The starting design is a 73-residue minibinder that lays three helices against a mostly helical surface of its target, a bacterial 4-vinyl reductase (4VR) domain-containing protein.

Target sequence: MDFGAVMERKRNIWSRKGDGTVKLSVEQLLEIAQFSFVRMDGAWFMALAGKLGKETAWEMDVDAWTRFSYVFGKKIKKDIIPDPVWPESFLEMLKIFSKVLKIEGREVIVEPDAITVRVTDCETQKAIAKAGIADCGIVTVQTYEGMIRGLFGKEMGVSVQHTKNLNQGDACCEVILSRKPR

Starting binder: SDFDFMSDEELKEFIDFFLFVLNEMEEYGIDVEFFKKFVTAIKLMLDPDKREEFVKAWKENPKGIGKFLEKFQ

Backbone model:
């Protein structure tokens, strides 16, 4: 969906009300919010890259994702999972995160020593690839680390490795998460 | 191409739409303050008079950038 379609949808909703107010169903709001969140990261990065160059833009985009993921993890702890347990609470948080960002095709393989997460379709990855950045791995790792820190606290020791990358020609993005040995 | 990048005017229009979405979320009782600060940051990046000030503030004290952004909300 392009910006012209977004603006036309907004105008159509607006024109249905004589007093200029619009009531959205919960489902309509969810769809529009998901569309908006997915596109905002691309818009942020492109604005920064055009004004400041790609290196600075990438640094700031990584910082923004790190902050967002930490706030997200803290929100999950506060409102949904106040007494989190590894790995079950992490898996539940990941399901919610995937829904919020409309990440489809996420596969999760849980083993005694590791969790493997694979994603085959990611709107954020597509935007990063179009910007010419071949390695979105630092953002992926920082996002998982931020969410884990937010949900479980700063002392949770989890190794996060981005082992496959759609931007580098792999069939999926793959992250392996392991509890650090004591 | 036009499909891969937004002009400054297209980005401003998208920001207005995103603010509409945030206002709707607030009417449902959702705390959107993080996203309002994000919008403020984009607005500062689009303003040539404020862009350099914002980047300097972010590089010098990234932990304090939220408070910096409040000055422009």
């Amino acid at each position: 969906m392009d910006f012209g379609a977004v603006m036309e949808r907004k105008r159509n909703i607006w024109s249905r009300k004589g007093d200029g107010t619009v009531k959205l169903s919960v489902e309509q709001l969810l769809e529009i919010a998901q569309f908006s969140f997915v596109r905002m990261d691309g818009a942020w990065f492109m604005a920064l890259a055009g004004k400041l160059g790609k290196e600075t833009a990438w640094e700031m985009d990584v910082d923004a994702w790190t902050r967002f993921s930490y706030v997200f993890g803290k929100k999950i702890k506060k409102d949904i999972i106040p007494d989190p347990v590894w790995p079950e609470s992490f898996l539940e948080m990941l399901k919610i995160f995937s829904k919020v960002l409309k990440i489809e095709g996420r596969e999760v393989i849980v083993e005694p020593d590791a969790i493997t997460v694979r994603v085959t379709d990611c709107e954020t990855q597509k935007a990063i690839a179009k910007a010419g950045i071949a390695d979105c791995g630092i953002v992926t790792v920082q996002t998982y680390e931020g969410m884990i820190r937010g949900l479980f606290g700063k002392e949770m020791g989890v190794s996060v490795q981005h082992t496959k990358n759609l931007n580098q020609g792999d069939a999926c993005c793959e992250v392996i998460l392991s509890r650090k040995p004591r | 191409s036009d499909f891969d990048f937004m002009s400054d005017e297209e980005l401003k229009e998208f920001i207005d739409f995103f603010l509409f979405v945030l206002n709707e979320m607030e009417e449902y009782g959702i705390d959107v303050e993080f996203f309002k600060k994000f919008v403020t940051a984009i607005k500062l990046m689009l303003d040539p008079d404020k862009r350099e000030e914002f980047v300097k503030a972010w590089k010098e004290n990234p932990k304090g950038i939220g408070k910096f952004l409040e000055k422009f909300q």

In the binder's first helix, F14 and F18 meet target M40, while F17 and F20 reach target K10 and W14, respectively. The second helix covers target F37, M40, W44 and F68, and the third rests on target L52, M60 and D63. All structures and outcomes here are computational predictions, untested by experiment.

Round 1 makes I15A+I42F, and computed binding goes up. Binder position 15 has no lasting target contact in either form. F42 keeps the isoleucine's contacts with target M40 and W44 and adds A43 and A47, so the larger ring probably fills this hydrophobic patch better, though neither substitution is tested alone. The variant becomes the parent sequence, the design on which new substitutions are made.

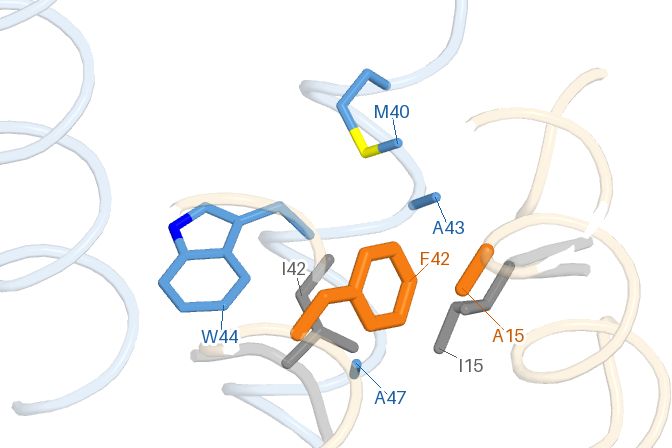
I42F and I15A with target M40, A43, W44 and A47, showing old side chains in gray, new ones in orange and target residues in blue. Dashes in these pictures mark polar contacts in a single prediction; the text goes by what most predictions agree on, which may be fewer bonds.

In round 2, F17D+M45W scores far below the parent sequence. Binder F17 had lain against target K10 and I32, and M45 against target W44, L48 and L52. The variant cannot be placed reliably, so a misplaced charge and an oversized ring are only possible explanations.

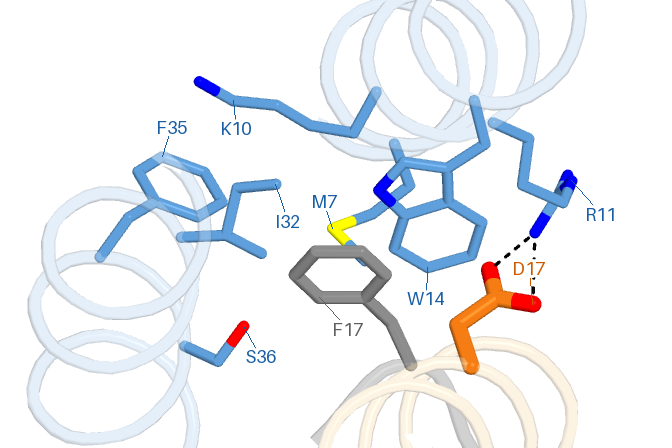
F17D with target K10, W14 and I32.

Round 3, F17M+F20H, leaves predicted affinity about the same and is not kept. M17 retains target K10 and trades I32 for M7, while H20 holds target W14 but loses K17 and L24. Neither position seems to require phenylalanine.

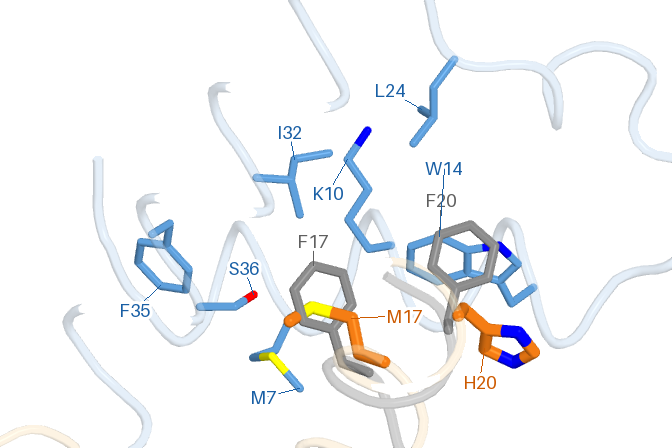
F17M and F20H with target M7, K10, W14 and L24.

F3I, in round 4, makes little difference to computed binding. The binder's F3, in a loop, had touched target F3, R39 and A43. Isoleucine finds no regular partner, suggesting that those contacts contribute little.

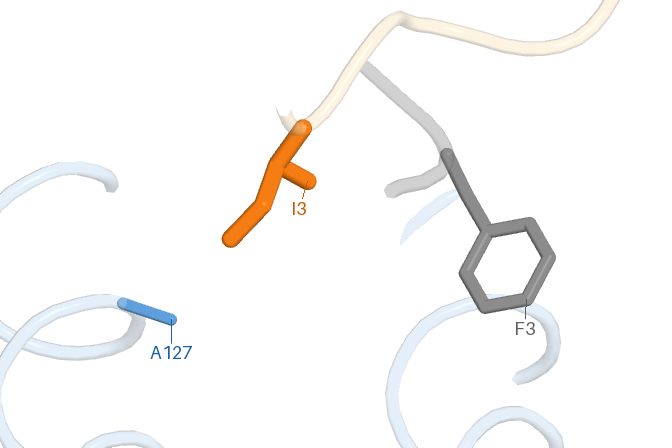
F3I near target A127, with the old binder overlaid on the new pose.

Predicted affinity is lower with E24K+R51H in round 5. Binder position 24 gives up a salt bridge to target K17 and packing against L24 and L29, hydrogen bonding instead to the backbone of target V22. H51 loses target L52 and only grazes K51. Either change could be responsible.

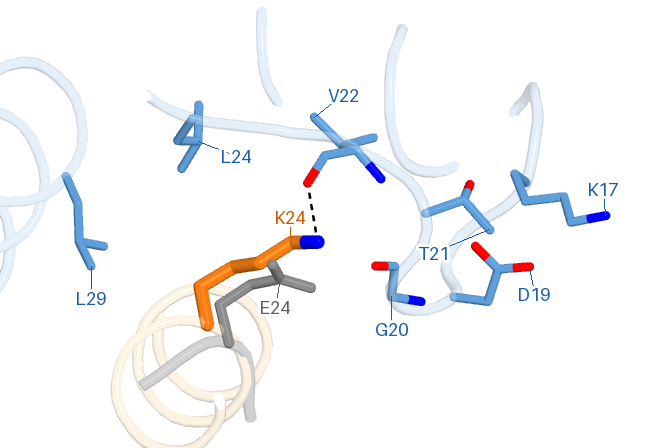
E24K with target K17, V22, L24 and L29.

Round 6 brings E10D+F38W, which scores about level with the parent sequence. Either acid at binder position 10 just brushes target F3. W38 keeps target M40 and W44 and also reaches A64, to no evident benefit, and the pair is set aside.

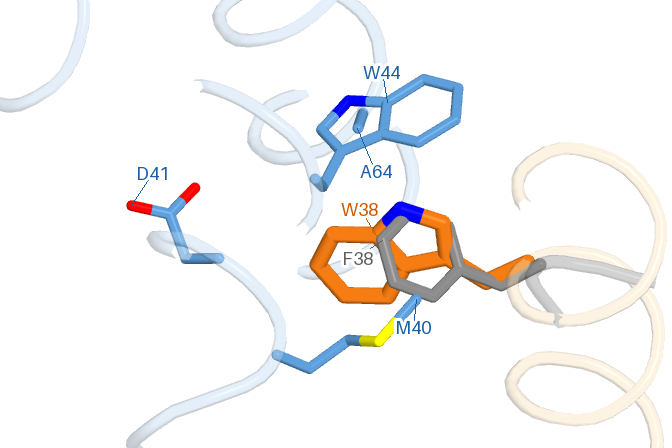
F38W with target M40, W44 and A64.

With F3T+F17L in round 7, computed binding holds steady and the parent sequence stays. T3 sheds the loop residue's contacts, as isoleucine did, and L17 sits against target M7 and K10, as methionine did. A nonaromatic hydrophobic side chain appears adequate at 17.

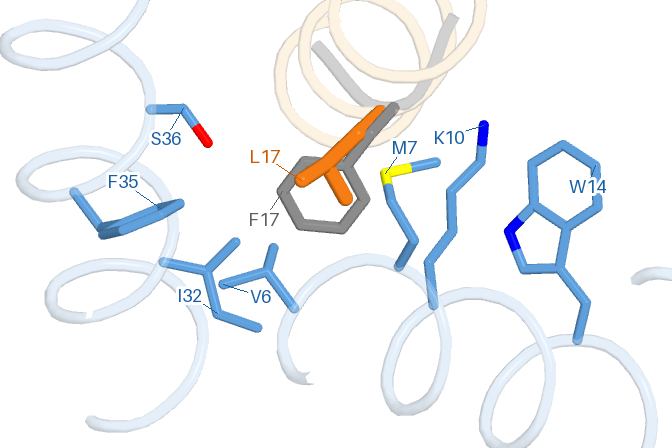
F17L with target M7, K10 and I32.

Round 8's F20P+E27K is predicted to destabilize the complex severely, and no dependable binding mode emerges. Binder F20 had contacted target W14, K17 and L24, whereas E27 had no consistent partner. Proline lacks the backbone NH that a helix uses and may distort the first helix, though the charge reversal could also matter.

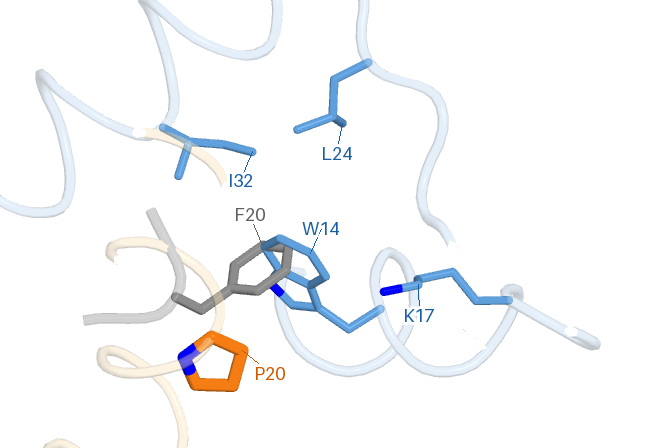
F20P with target W14, K17 and L24.

Round 9 tries M45I, and predicted affinity is higher. Both side chains touch target W44 and L48, but isoleucine exchanges target L52 for A47 and K51. Its compact, branched shape may fit better beside the patch that binder F42 covers. M45I joins the parent sequence.

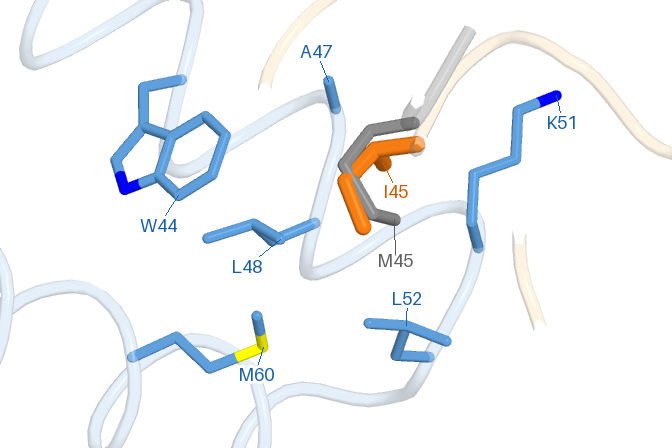
M45I with target W44, A47, L48, K51 and L52.

In round 10, F14L+L46F scores above the parent sequence, and both substitutions carry forward. L14 keeps target R39 and M40, releases F3, S36 and A43, and picks up V6. F46 touches target A47, as leucine did. Elsewhere, binder D2 gains a hydrogen bond to the backbone of target M1, binder E13 and F54 meet target F3 and W44 respectively, and binder E24 leaves target L29. The gain may reflect a resettling of the interface and cannot be assigned to either substitution.

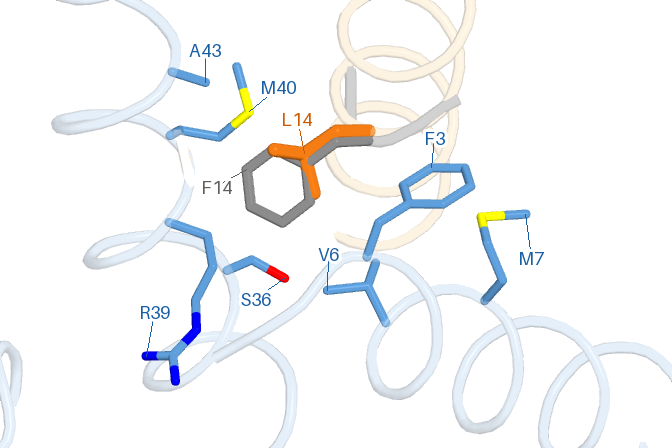
F14L with target F3, V6, R39 and M40.

Computed binding goes down sharply with A41V+F42D in round 11. Binder A41 had faced target W44, and F42 had covered target M40, A43, W44 and A47. The variant's position is uncertain, but burying a carboxylate there would probably be costly, and valine might add crowding.

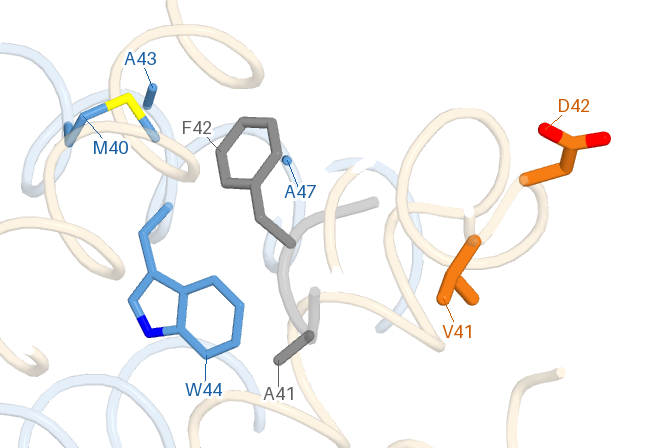
F42D and A41V overlaid on the earlier design's pose, with target M40, A43, W44 and A47.

For F42E+F46Q, in round 12, predicted affinity is much lower. E42 still reaches target M40 and W44 but loses A43 and A47, and Q46 merely skims target A47 and K51. Binder V55 gains target M60, while binder E13 loses target M7. Polar groups seem a poor match for this greasy surface, although the two effects cannot be separated.

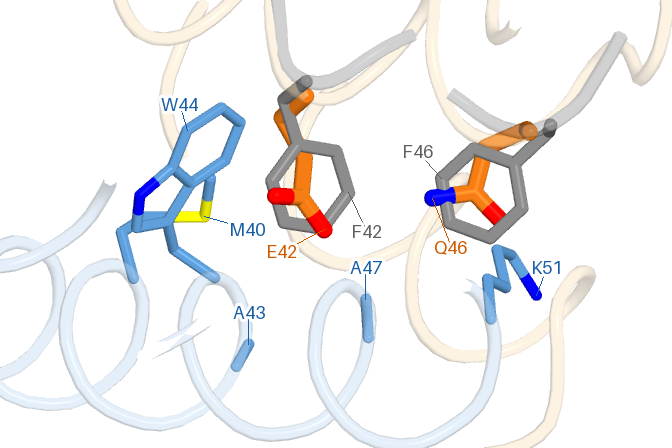
F42E and F46Q with target M40, W44, A47 and K51.

Round 13 introduces D8K+F35L and scores far below the parent sequence, with no trustworthy arrangement of the complex. D8K replaces the salt bridge partner of target K51 with a like charge, and F35L shrinks a binder side chain that rested on target F37 and F68. Both are plausible causes.

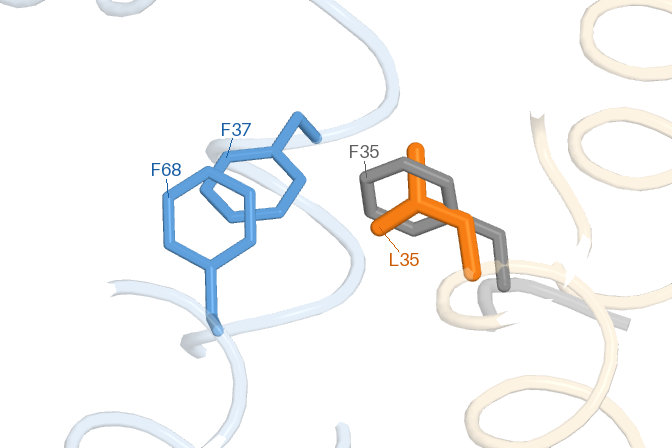
Binder F35L with target F37 and F68.

F20L+F42L, in round 14, is predicted to destabilize the complex greatly. L20 loses target I13 and W14, and L42 retains only target W44. Other contacts shift both ways, with binder L11 and I45 leaving target A47 and binder F17 gaining target I32. Hydrophobicity alone looks insufficient, and a ring's reach may matter at one or both sites.

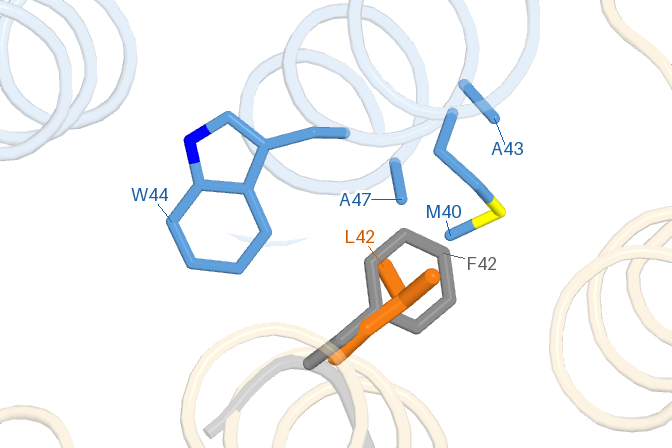
F42L with target M40, A43, W44 and A47.

Round 15's E10R leaves computed binding essentially unchanged and is not adopted. Arginine lies against target F3 as glutamate did, so charge seems unimportant here. Binder D2 loses its hydrogen bond to target M1 without apparent cost.

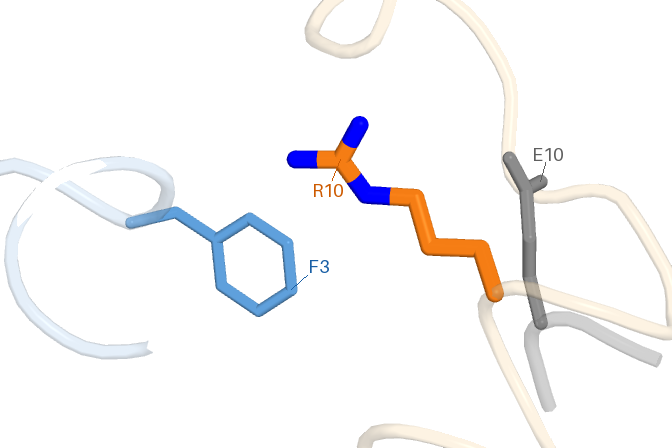
E10R with target F3.

With L11E in round 16, predicted affinity is far lower. Leucine had covered target A43 and A47. Glutamate instead forms a salt bridge with target K51, while binder L14 comes away from target R39 and M40. The new ion pair apparently cannot repay the lost nonpolar packing.

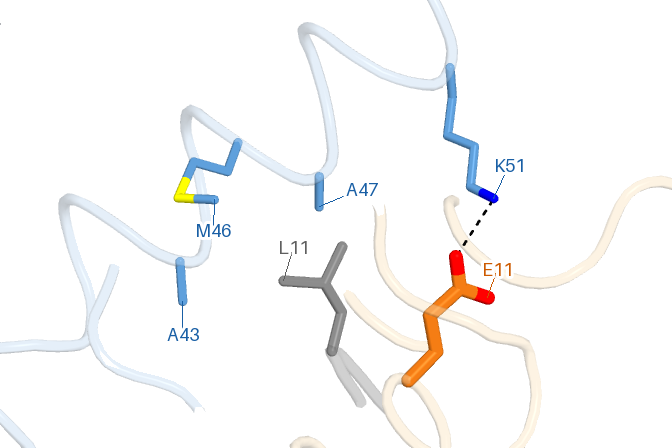
L11E with target A43, A47 and K51.

Round 17 tests R51M, and computed binding goes down. Methionine removes a like charge near target K51 and still touches both K51 and L52, so the local contacts do not explain the drop. More distant shifts may contribute, including binder E13 leaving target F3 and binder L14 leaving target R39.

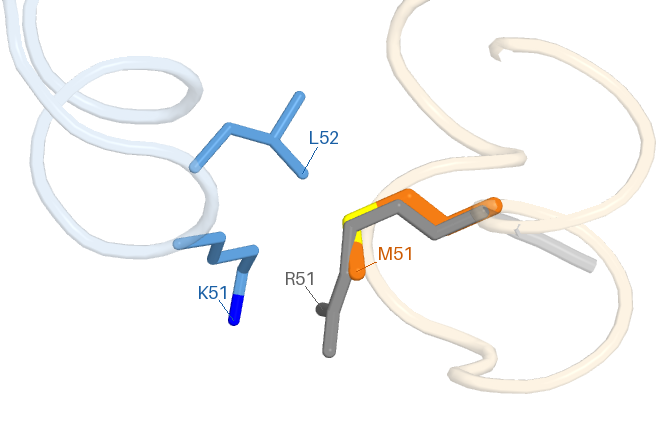
R51M with target K51 and L52.

In round 18, F17L+W58F scores below the parent sequence. L17 keeps target K10 and F35 but loses I13. F58 stays against target E59, M60 and D63 but lacks the indole NH to hydrogen bond with D63. That bond is the likelier cause, since F17L was tolerated earlier, albeit in a different background.

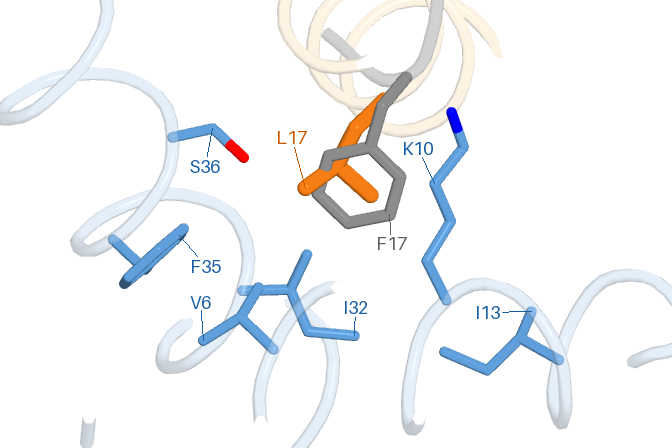
F17L with target K10, I13 and F35.

The best design is the one from round 10, which carries F14L+I15A+I42F+M45I+L46F. It scores far above the start, and its interface is predicted with confidence.

Final binder: SDFDFMSDEELKELADFFLFVLNEMEEYGIDVEFFKKFVTAFKLIFDPDKREEFVKAWKENPKGIGKFLEKFQ

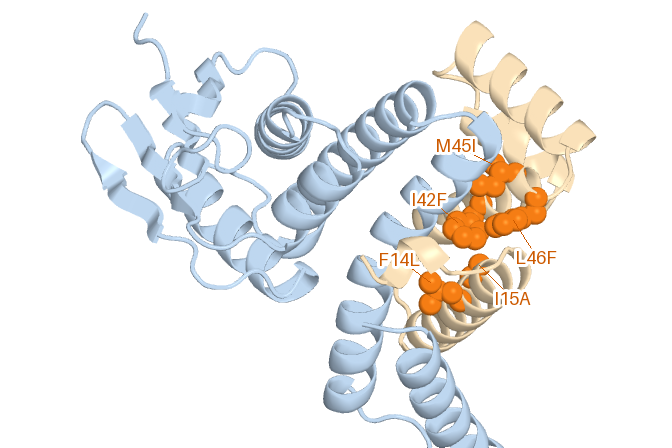
The final complex, with the target in pale blue, the binder in pale orange and side chains that differ from the start as orange spheres.

Above all, the predictions favor close nonpolar coverage of target M40, A43, W44, A47 and L48. On the binder, that means leucine at 11 and isoleucine at 45, each supported by a single substitution, and phenylalanine at 42, supported by several paired ones. Binder L14 and F46 are favored together, and either phenylalanine or tryptophan serves at 38. Binder F18, F34 and F35 extend the aromatic surface over target F37 and F68, though their individual worth is untested.

Around that core, the predictions favor keeping binder R51 and, less certainly, the polar links from binder D8, E24 and W58 to target K51, K17 and D63, respectively. Binder positions 3 and 10 look permissive, and 17 can take other hydrophobic residues. The changes to avoid are acidic side chains in the hydrophobic interface and, on the evidence of paired substitutions, proline in the first helix and trading the rings at binder positions 20, 35 and 42 for leucine.